The target is a (2Fe-2S) ferredoxin from Alphaproteobacteria.

Target sequence: MIRVLASRWQGSVLVCGKCSKKLGGGFGEKGRTPLAKMLRAVLGLKKGRKAERGVVEVKCLGVCPKNAVVMVDGARPNRWLLVPAGADASEVVATLTER

Starting minibinder sequence: QSELDRLHDDYAKLMKELAKIDMPEAERLAQVALNFLIELGMIEEDAKDGKESDKAIARLKEELRLEMKKNLPDLKAAVAAVKAEAAAHS

Here is the predicted structure of the unmutated complex.
């Protein structure tokens, strides 16, 4: 274990909050649901930060795609993902499980 | 721009640089940097959710800021070493 906090949230997903704000959400039926909120719902993260796997919204990560949101899989920090606006929840979850 | 914001940007930049290097040490260092950004993100979420007083949030951010500031020079040096090793083997 490298740190107590890191152990608690091993495998957390980081989502760029600025990307979501620029899109006015970008996801869901009306395109107004932020990616982090959609992921928490799909992954059943009812307790948020204390859940088995957390979704954490962070400040800009220095990658500013058009019409997409940057996210990083905490279990694979070298895997930076660009999630297009309008992607449905199953597509996003499938992307997180791929290599 | 606050010092914590600058530290966030510095750590995010290092993570991005390390992501381009296919070495176990680069992945380990990226994980170290990522853990600090996770902690910052969780403090920000607690603040938004009203789960902690403003005073407690300020204390948590100050503690994180000090730790990030303290760790940054060693992290930068380790990243530079990994980049140099990667270049020598390319």
């Amino acid at each position: 274990m490298i740190r107590v906090l890191a152990s608690r949230w091993q495998g957390s997903v980081l989502v760029c909050g600025k990307c979501s704000k620029k899109l006015g959400g970008g996801f869901g039926e009306k395109g107004r649901t932020p990616l982090a909120k959609m992921l928490r719902a799909v992954l059943g993260l009812k307790k948020g930060r204390k859940a088995e796997r957390g979704v954490v919204e962070v400040k800009c990560l220095g990658v500013c795609p058009k019409n997409a949101v940057v996210m990083v899989d905490g279990a694979r920090p070298n895997r930076w993902l660009l999630v297009p606006a309008g992607a449905d929840a199953s597509e996003v979850v499938a992307t997180l499980t791929e290599r | 721009q606050s010092e914590l914001d600058r530290l966030h940007d510095d750590y995010a930049k290092l993570m991005k640089e390390l992501a381009k290097i296919d070495m176990p040490e680069a992945e380990r260092l990226a994980q170290v940097a990522l853990n600090f950004l996770i902690e910052l993100g969780m403090i920000e979420e607690d603040a938004k959710d009203g789960k902690e007083s403003d005073k407690a949030i300020a204390r948590l951010k100050e503690e994180l800021r000090l730790e990030m500031k303290k760790n940054l020079p060693d992290l930068k040096a380790a990243v530079a070493a990994v980049k140099a090793e990667a270049a020598a083997h390319s």

All structures and changes in binding described here are computed predictions, not measurements.

Problem 1. Could the binder mutations F36→D, M42→R and E45→R boost the starting design's predicted affinity?

Solution. No, they likely reduce it greatly, so the start remains the incumbent, the best design so far. The mutant cannot be placed reliably on the target. On binder helix 2, M42 had rested against target W9, R49 and V56, and E45 had formed a salt bridge with target R40. Both new arginines may be repelled by the target's own.

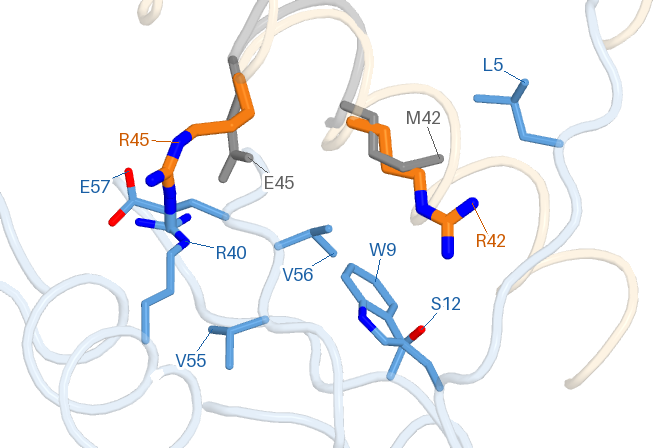
M42→R and E45→R, with old side chains gray, new ones orange, and target residues including W9, R40 and V56 blue. These views use one predicted model apiece and draw its polar contacts as dashes; the discussion ignores those that don't recur across predictions.

Problem 2. Is the K16→R, A30→G mutant predicted to improve on the incumbent?

Solution. Yes, and both mutations are kept. On binder helix 1, R16 hydrogen-bonds to the backbone of target L61, where lysine used G62, and still lies against target W80. Binder G30 only grazes target P77, which alanine packed against. Arginine may suit the loop's backbone better, or glycine may leave useful room.

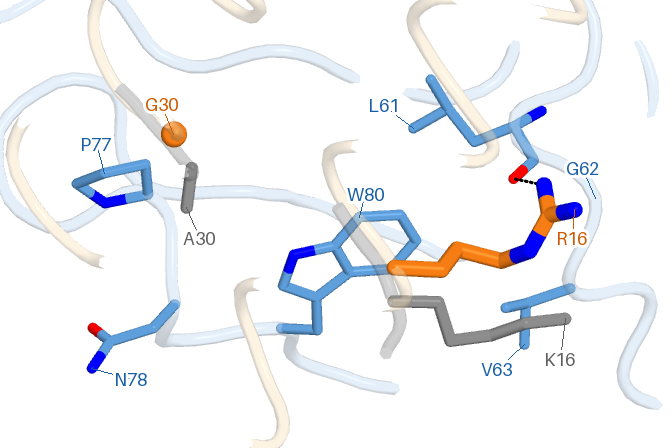
K16→R and A30→G with target L61, G62, P77 and W80.

Problem 3. Is the E39→L, E67→F mutant expected to bind more strongly or weakly than the incumbent?

Solution. More weakly, so it is dropped. Binder L39 trades a salt bridge with target R8 for packing against target A6, while binder F67 finds no lasting partner. The binder shifts, and its M42 loses target R49 and V56, which may add to the cost.

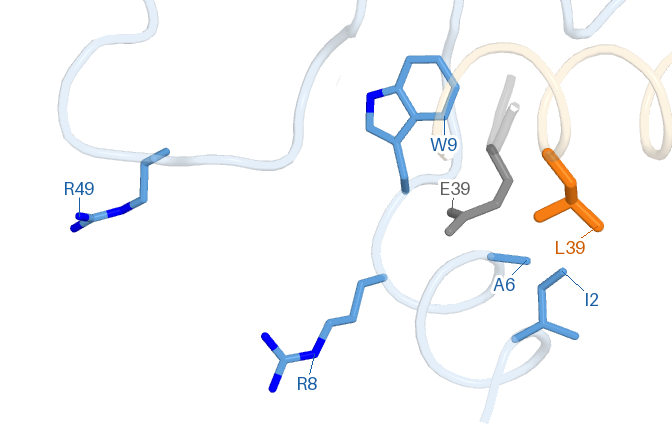
E39→L with target A6, R8 and W9.

Problem 4. Could Q31→K, K61→M and K70→E boost binding?

Solution. No, binding likely stays level, and the incumbent stands. Binder K31 gives up glutamine's hydrogen bond to the backbone of target G74 and leans on target A75 and P77, perhaps an even trade. Binder positions 61 and 70, on helix 3, make no persistent contact before or after.

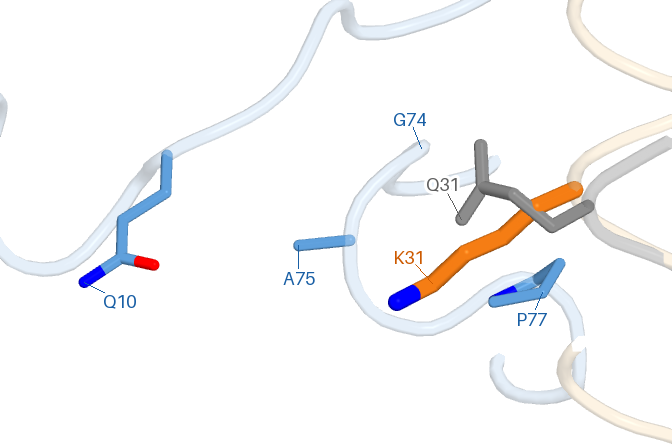
Q31→K with target G74, A75 and P77.

Problem 5. Do the predictions make G30→K with E39→Q an improvement?

Solution. No, a large step backward. Binder K30 meets target P77 and hydrogen-bonds to target N78, but binder A19 loses its contact with N78, and neutral Q39 loses the salt bridge to target R8. Crowding at the loop, the missing charge pair, or both could be responsible.

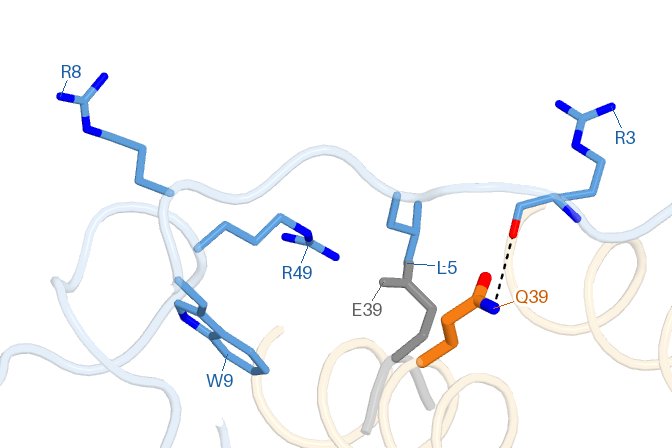
E39→Q with target L5, R8 and W9.

Problem 6. Is the R16→T, D46→Q mutant a stronger or weaker binder than the incumbent?

Solution. Weaker, by prediction. Binder T16 seems too short to replace arginine: it loses the hydrogen bond to the backbone of target L61 and only brushes target W80. Binder Q46 also forfeits aspartate's salt bridge with target R49.

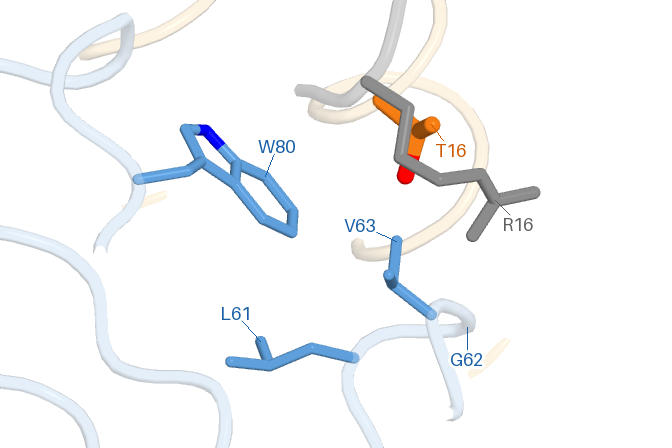
R16→T with target L61, G62 and W80.

Problem 7. Could I38→V, G41→S and M42→L raise affinity?

Solution. No, it likely stays about the same, and none is kept. Binder V38 retains target W9 and L14 but loses S12, while binder L42 retains target W9 and R49 but loses V56. Binder S41 adds packing against target V58. These modest substitutions appear to preserve enough of the hydrophobic contact.

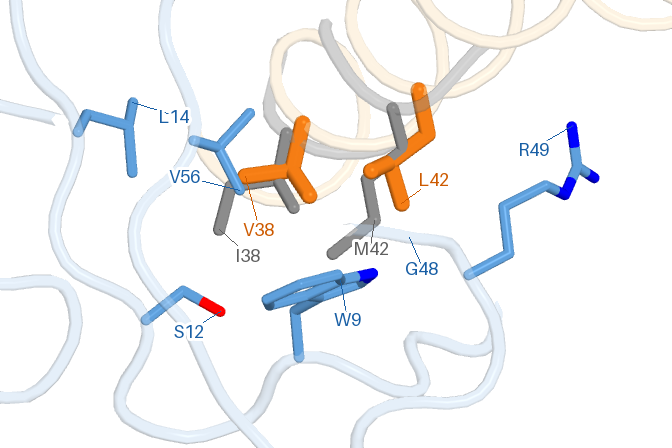
M42→L and I38→V with target W9, L14, R49 and V56.

Problem 8. Is the D5→Y, G30→M, E39→T mutant predicted to be an improvement?

Solution. No, a major setback. Binder positions 5 and 39 lose their salt bridges to target K59 and R8, respectively. Binder M30 reaches target P77 and N78, but binder E27 comes away from P77. As with lysine, a long side chain at position 30 may displace its neighbours.

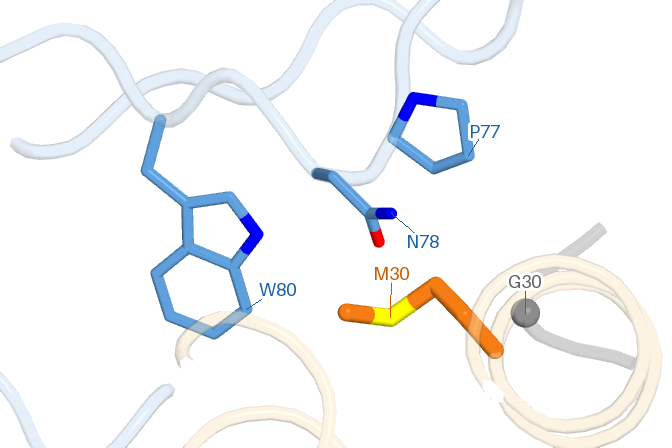
G30→M with target P77, N78 and W80.

Problem 9. Is modelled binding stronger or weaker with Q31→K, L37→V and D49→N?

Solution. Stronger, and this mutant becomes the incumbent. Binder V37 settles against target V58, which leucine scarcely met, and binder L40 and E44 gain packing on target K59. Binder K31 swaps the hydrogen bond to target G74 for contact with P77, and binder N49 loses a salt bridge to target K47. Since Q31→K appeared in a level mutant, valine's fit against the strand is a plausible cause, though it is not tested alone.

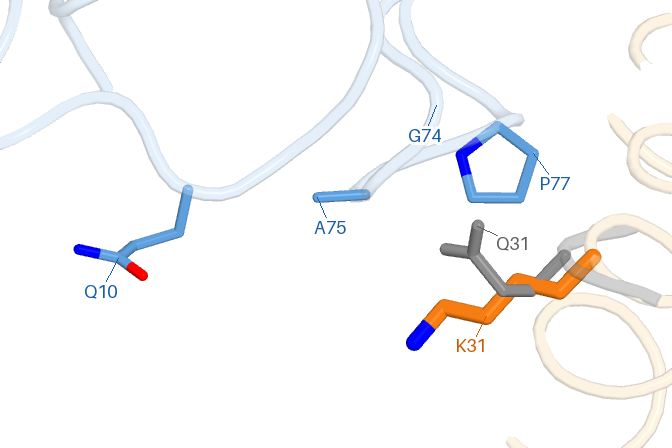
Q31→K with target Q10, G74, A75 and P77.

Problem 10. Could H8→W, A58→E and E62→K strengthen binding?

Solution. No, they likely weaken it sharply. Binder W8 keeps the hydrogen bond to the backbone of target C60 and adds contact with target V58. However, target K59 loses its packing with binder L40 and E44 and its salt bridge to E44. The other mutated positions have no stable target contact, so the large indole is the likeliest cause.

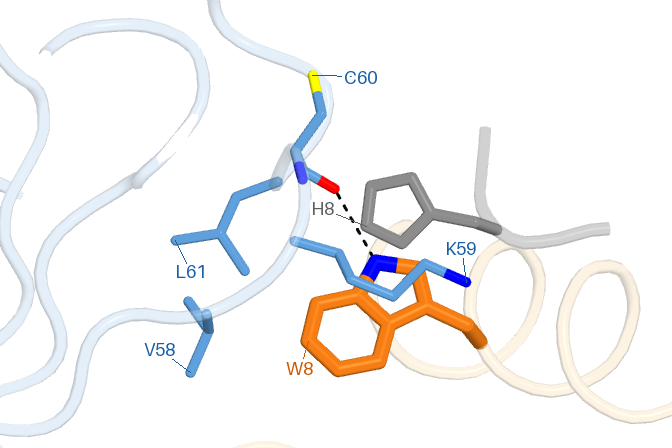
H8→W with target V58, K59 and C60.

Problem 11. Should the R16→H, A19→Y, E27→M mutant be expected to improve on the incumbent?

Solution. No, it is a step backward. Binder H16 touches target V63 and W80 but lacks arginine's hydrogen bond to target L61. Binder Y19 meets target W80 instead of N78, and binder M27 lies along target R76, P77 and N78. The new packing may not repay the lost bond, which threonine also failed to make.

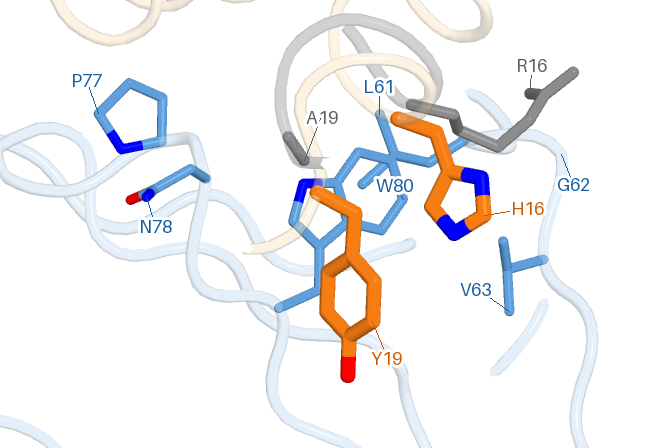
R16→H and A19→Y with target L61, V63, N78 and W80.

Problem 12. Is the K31→M, L34→A, I38→E mutant a stronger or weaker binder?

Solution. It is predicted to be far weaker, with no convincing bound arrangement. In the incumbent, binder L34 sits against target L14, G74 and P77, and binder I38 against target L14 and V56. Shrinking one and making the other acidic probably undoes the packing around that leucine of the target.

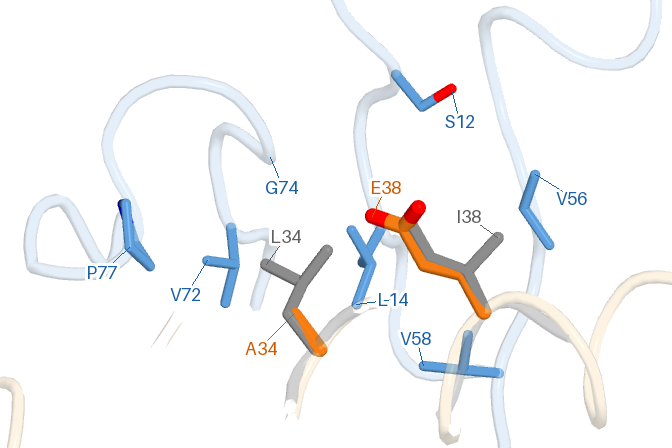
I38→E and L34→A, overlaid on the incumbent's pose, with target L14, V56, G74 and P77.

Problem 13. Could R16→I, L34→R and I38→V boost affinity?

Solution. No, they likely cut it severely, and no dependable complex emerges. Valine at binder position 38 was tolerated earlier, which points to the other mutations. Binder R34 would bring a long, charged side chain to nonpolar target L14 and P77, and the side chain of binder I16 cannot hydrogen-bond to target L61.

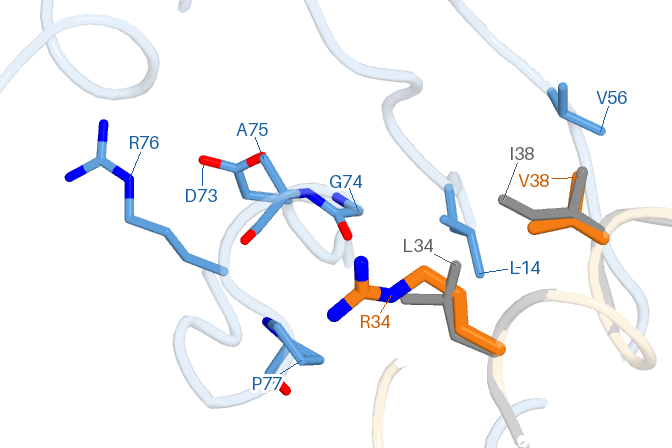
L34→R and I38→V, overlaid on the incumbent's pose, with target L14, V56 and P77.

Problem 14. Is the D9→H, M15→L, L34→R mutant a predicted improvement?

Solution. No, a long step backward, and its position on the target is uncertain. Binder D9 had only skimmed target C60, whereas binder M15 had packed against target W80. L34→R is shared with the previous mutant, adding to the suspicion that arginine fits poorly there.

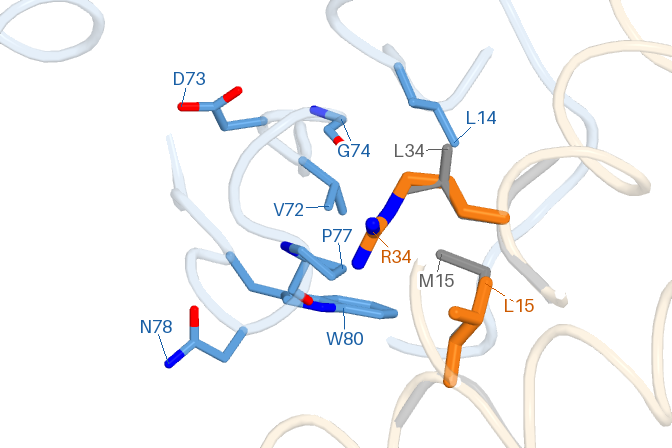
L34→R and M15→L, overlaid on the incumbent's pose, with target L14, P77 and W80.

Problem 15. Do L34→Y and G41→V make computed binding stronger or weaker?

Solution. Much weaker. Binder Y34 keeps leucine's partners and adds target Q10 and a hydrogen bond to the backbone of target S12, while binder V41 meets target V56 and V58. Elsewhere, binder H8, A12 and E27 lose interactions with target C60, L61 and P77, respectively. The extra bulk may gain local contacts at the expense of the overall fit.

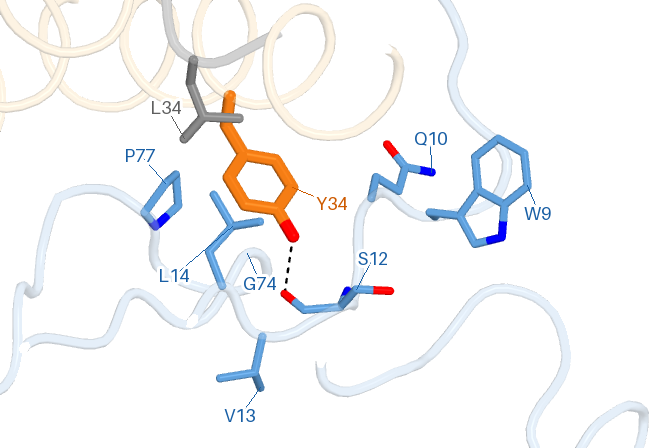
L34→Y with target Q10, S12, L14 and P77.

Problem 16. Could H8→Y, K31→Q and I38→K boost binding?

Solution. Yes, they likely do, and all are carried forward. Binder Y8 hydrogen-bonds to the backbone of target K59 instead of C60, and the restored binder Q31 regains its bond to target G74. Binder K38 still packs against target L14 and V56, presumably through its carbon chain, and adds a hydrogen bond to target S12. Any of the three could account for the gain.

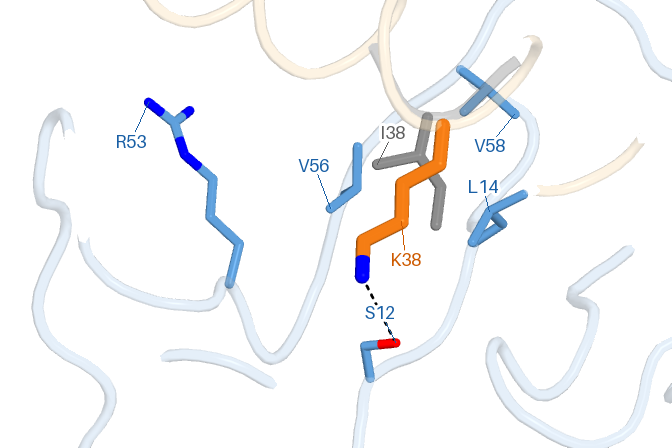
I38→K with target S12, L14 and V56.

Problem 17. Is the D5→Q, G30→I, L34→N mutant predicted to surpass the incumbent?

Solution. No, it falls far behind. Polar binder N34 hardly reaches target L14, G74 and P77, where leucine fitted closely. Binder I30 presses on target P77 while binder E27 loses it. Binder position 5 only grazes target K59 either way, so the cost probably lies at positions 30 and 34.

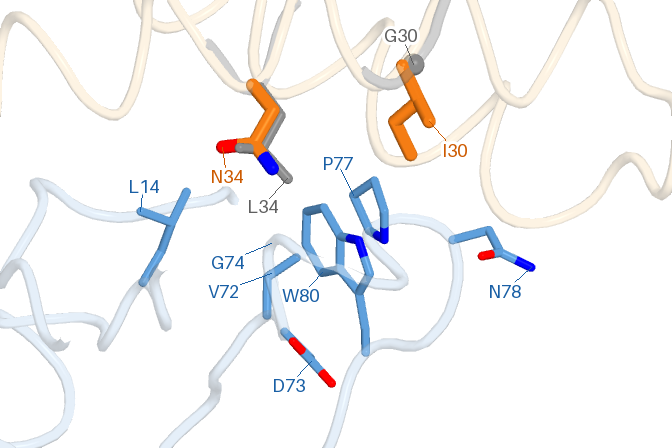
L34→N and G30→I with target L14, G74 and P77.

Problem 18. Is the Y8→W, G30→S, L34→M mutant a stronger or weaker binder than the incumbent?

Solution. Far weaker, as modelled. Binder W8 moves the backbone hydrogen bond from target K59 to C60. Binder S30 touches target P77 and hydrogen-bonds to N78, while binder M34 and Q31 both lose P77. That loss may matter, but with contacts also gained, the size of the drop is not clearly explained.

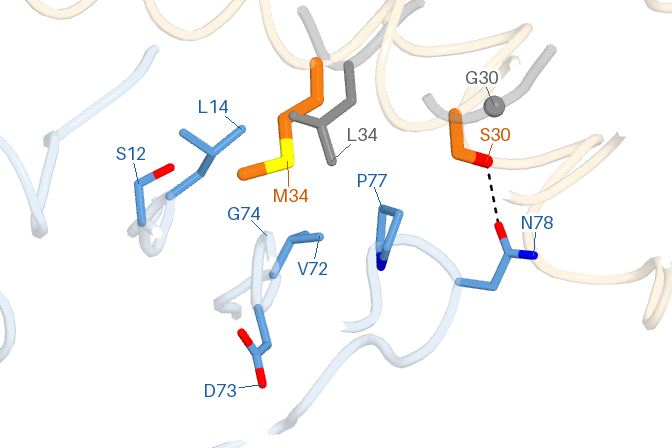
L34→M and G30→S with target L14, G74, P77 and N78.

The best design overall is the mutant from Problem 16. It differs from the start by H8→Y, K16→R, A30→G, L37→V, I38→K and D49→N, and is predicted to bind far better, with a confidently modelled interface.

Final sequence: QSELDRLYDDYAKLMRELAKIDMPEAERLGQVALNFVKELGMIEEDAKNGKESDKAIARLKEELRLEMKKNLPDLKAAVAAVKAEAAAHS

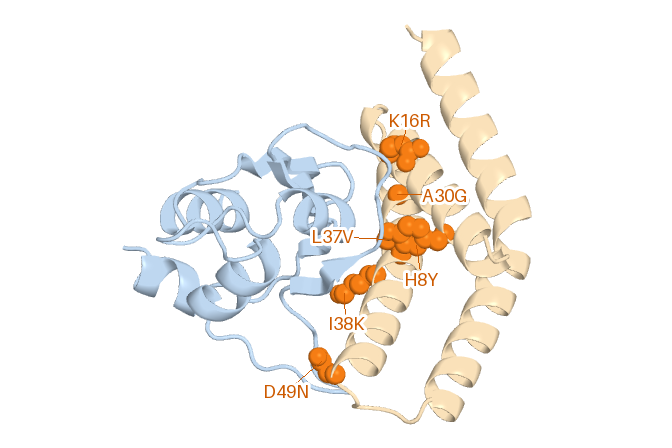
The final complex, with the target pale blue, the binder pale orange, and side chains that differ from the start as orange spheres.

The predictions favor a binder whose helix 2 lays hydrocarbon against the target's strands. Binder L34 covers target L14 and the loop residues G74 and P77, V37 fits target V58, and M42 rests on target V56. At binder position 38, isoleucine, valine and lysine all pack against target L14, with lysine also bonding to S12. On helix 1, binder M15 and A19 cover target W80.

Around this patch, they favor side chains that hydrogen-bond to loop backbone: binder Y8 to target K59, R16 to target L61, and Q31 to target G74, although lysine is also tolerated at 31. Acidic binder E45 and D46 pair with target R40 and R53, and glycine at binder position 30 appears to leave room for target P77.

The warnings are inferred from combined mutations. The predictions disfavor binders that replace L34, enlarge G30, shorten R16, carry tryptophan at position 8, lose the acid at 39, or put arginines at 42 and 45. Added contacts are a poor guide by themselves when they come at the expense of existing ones.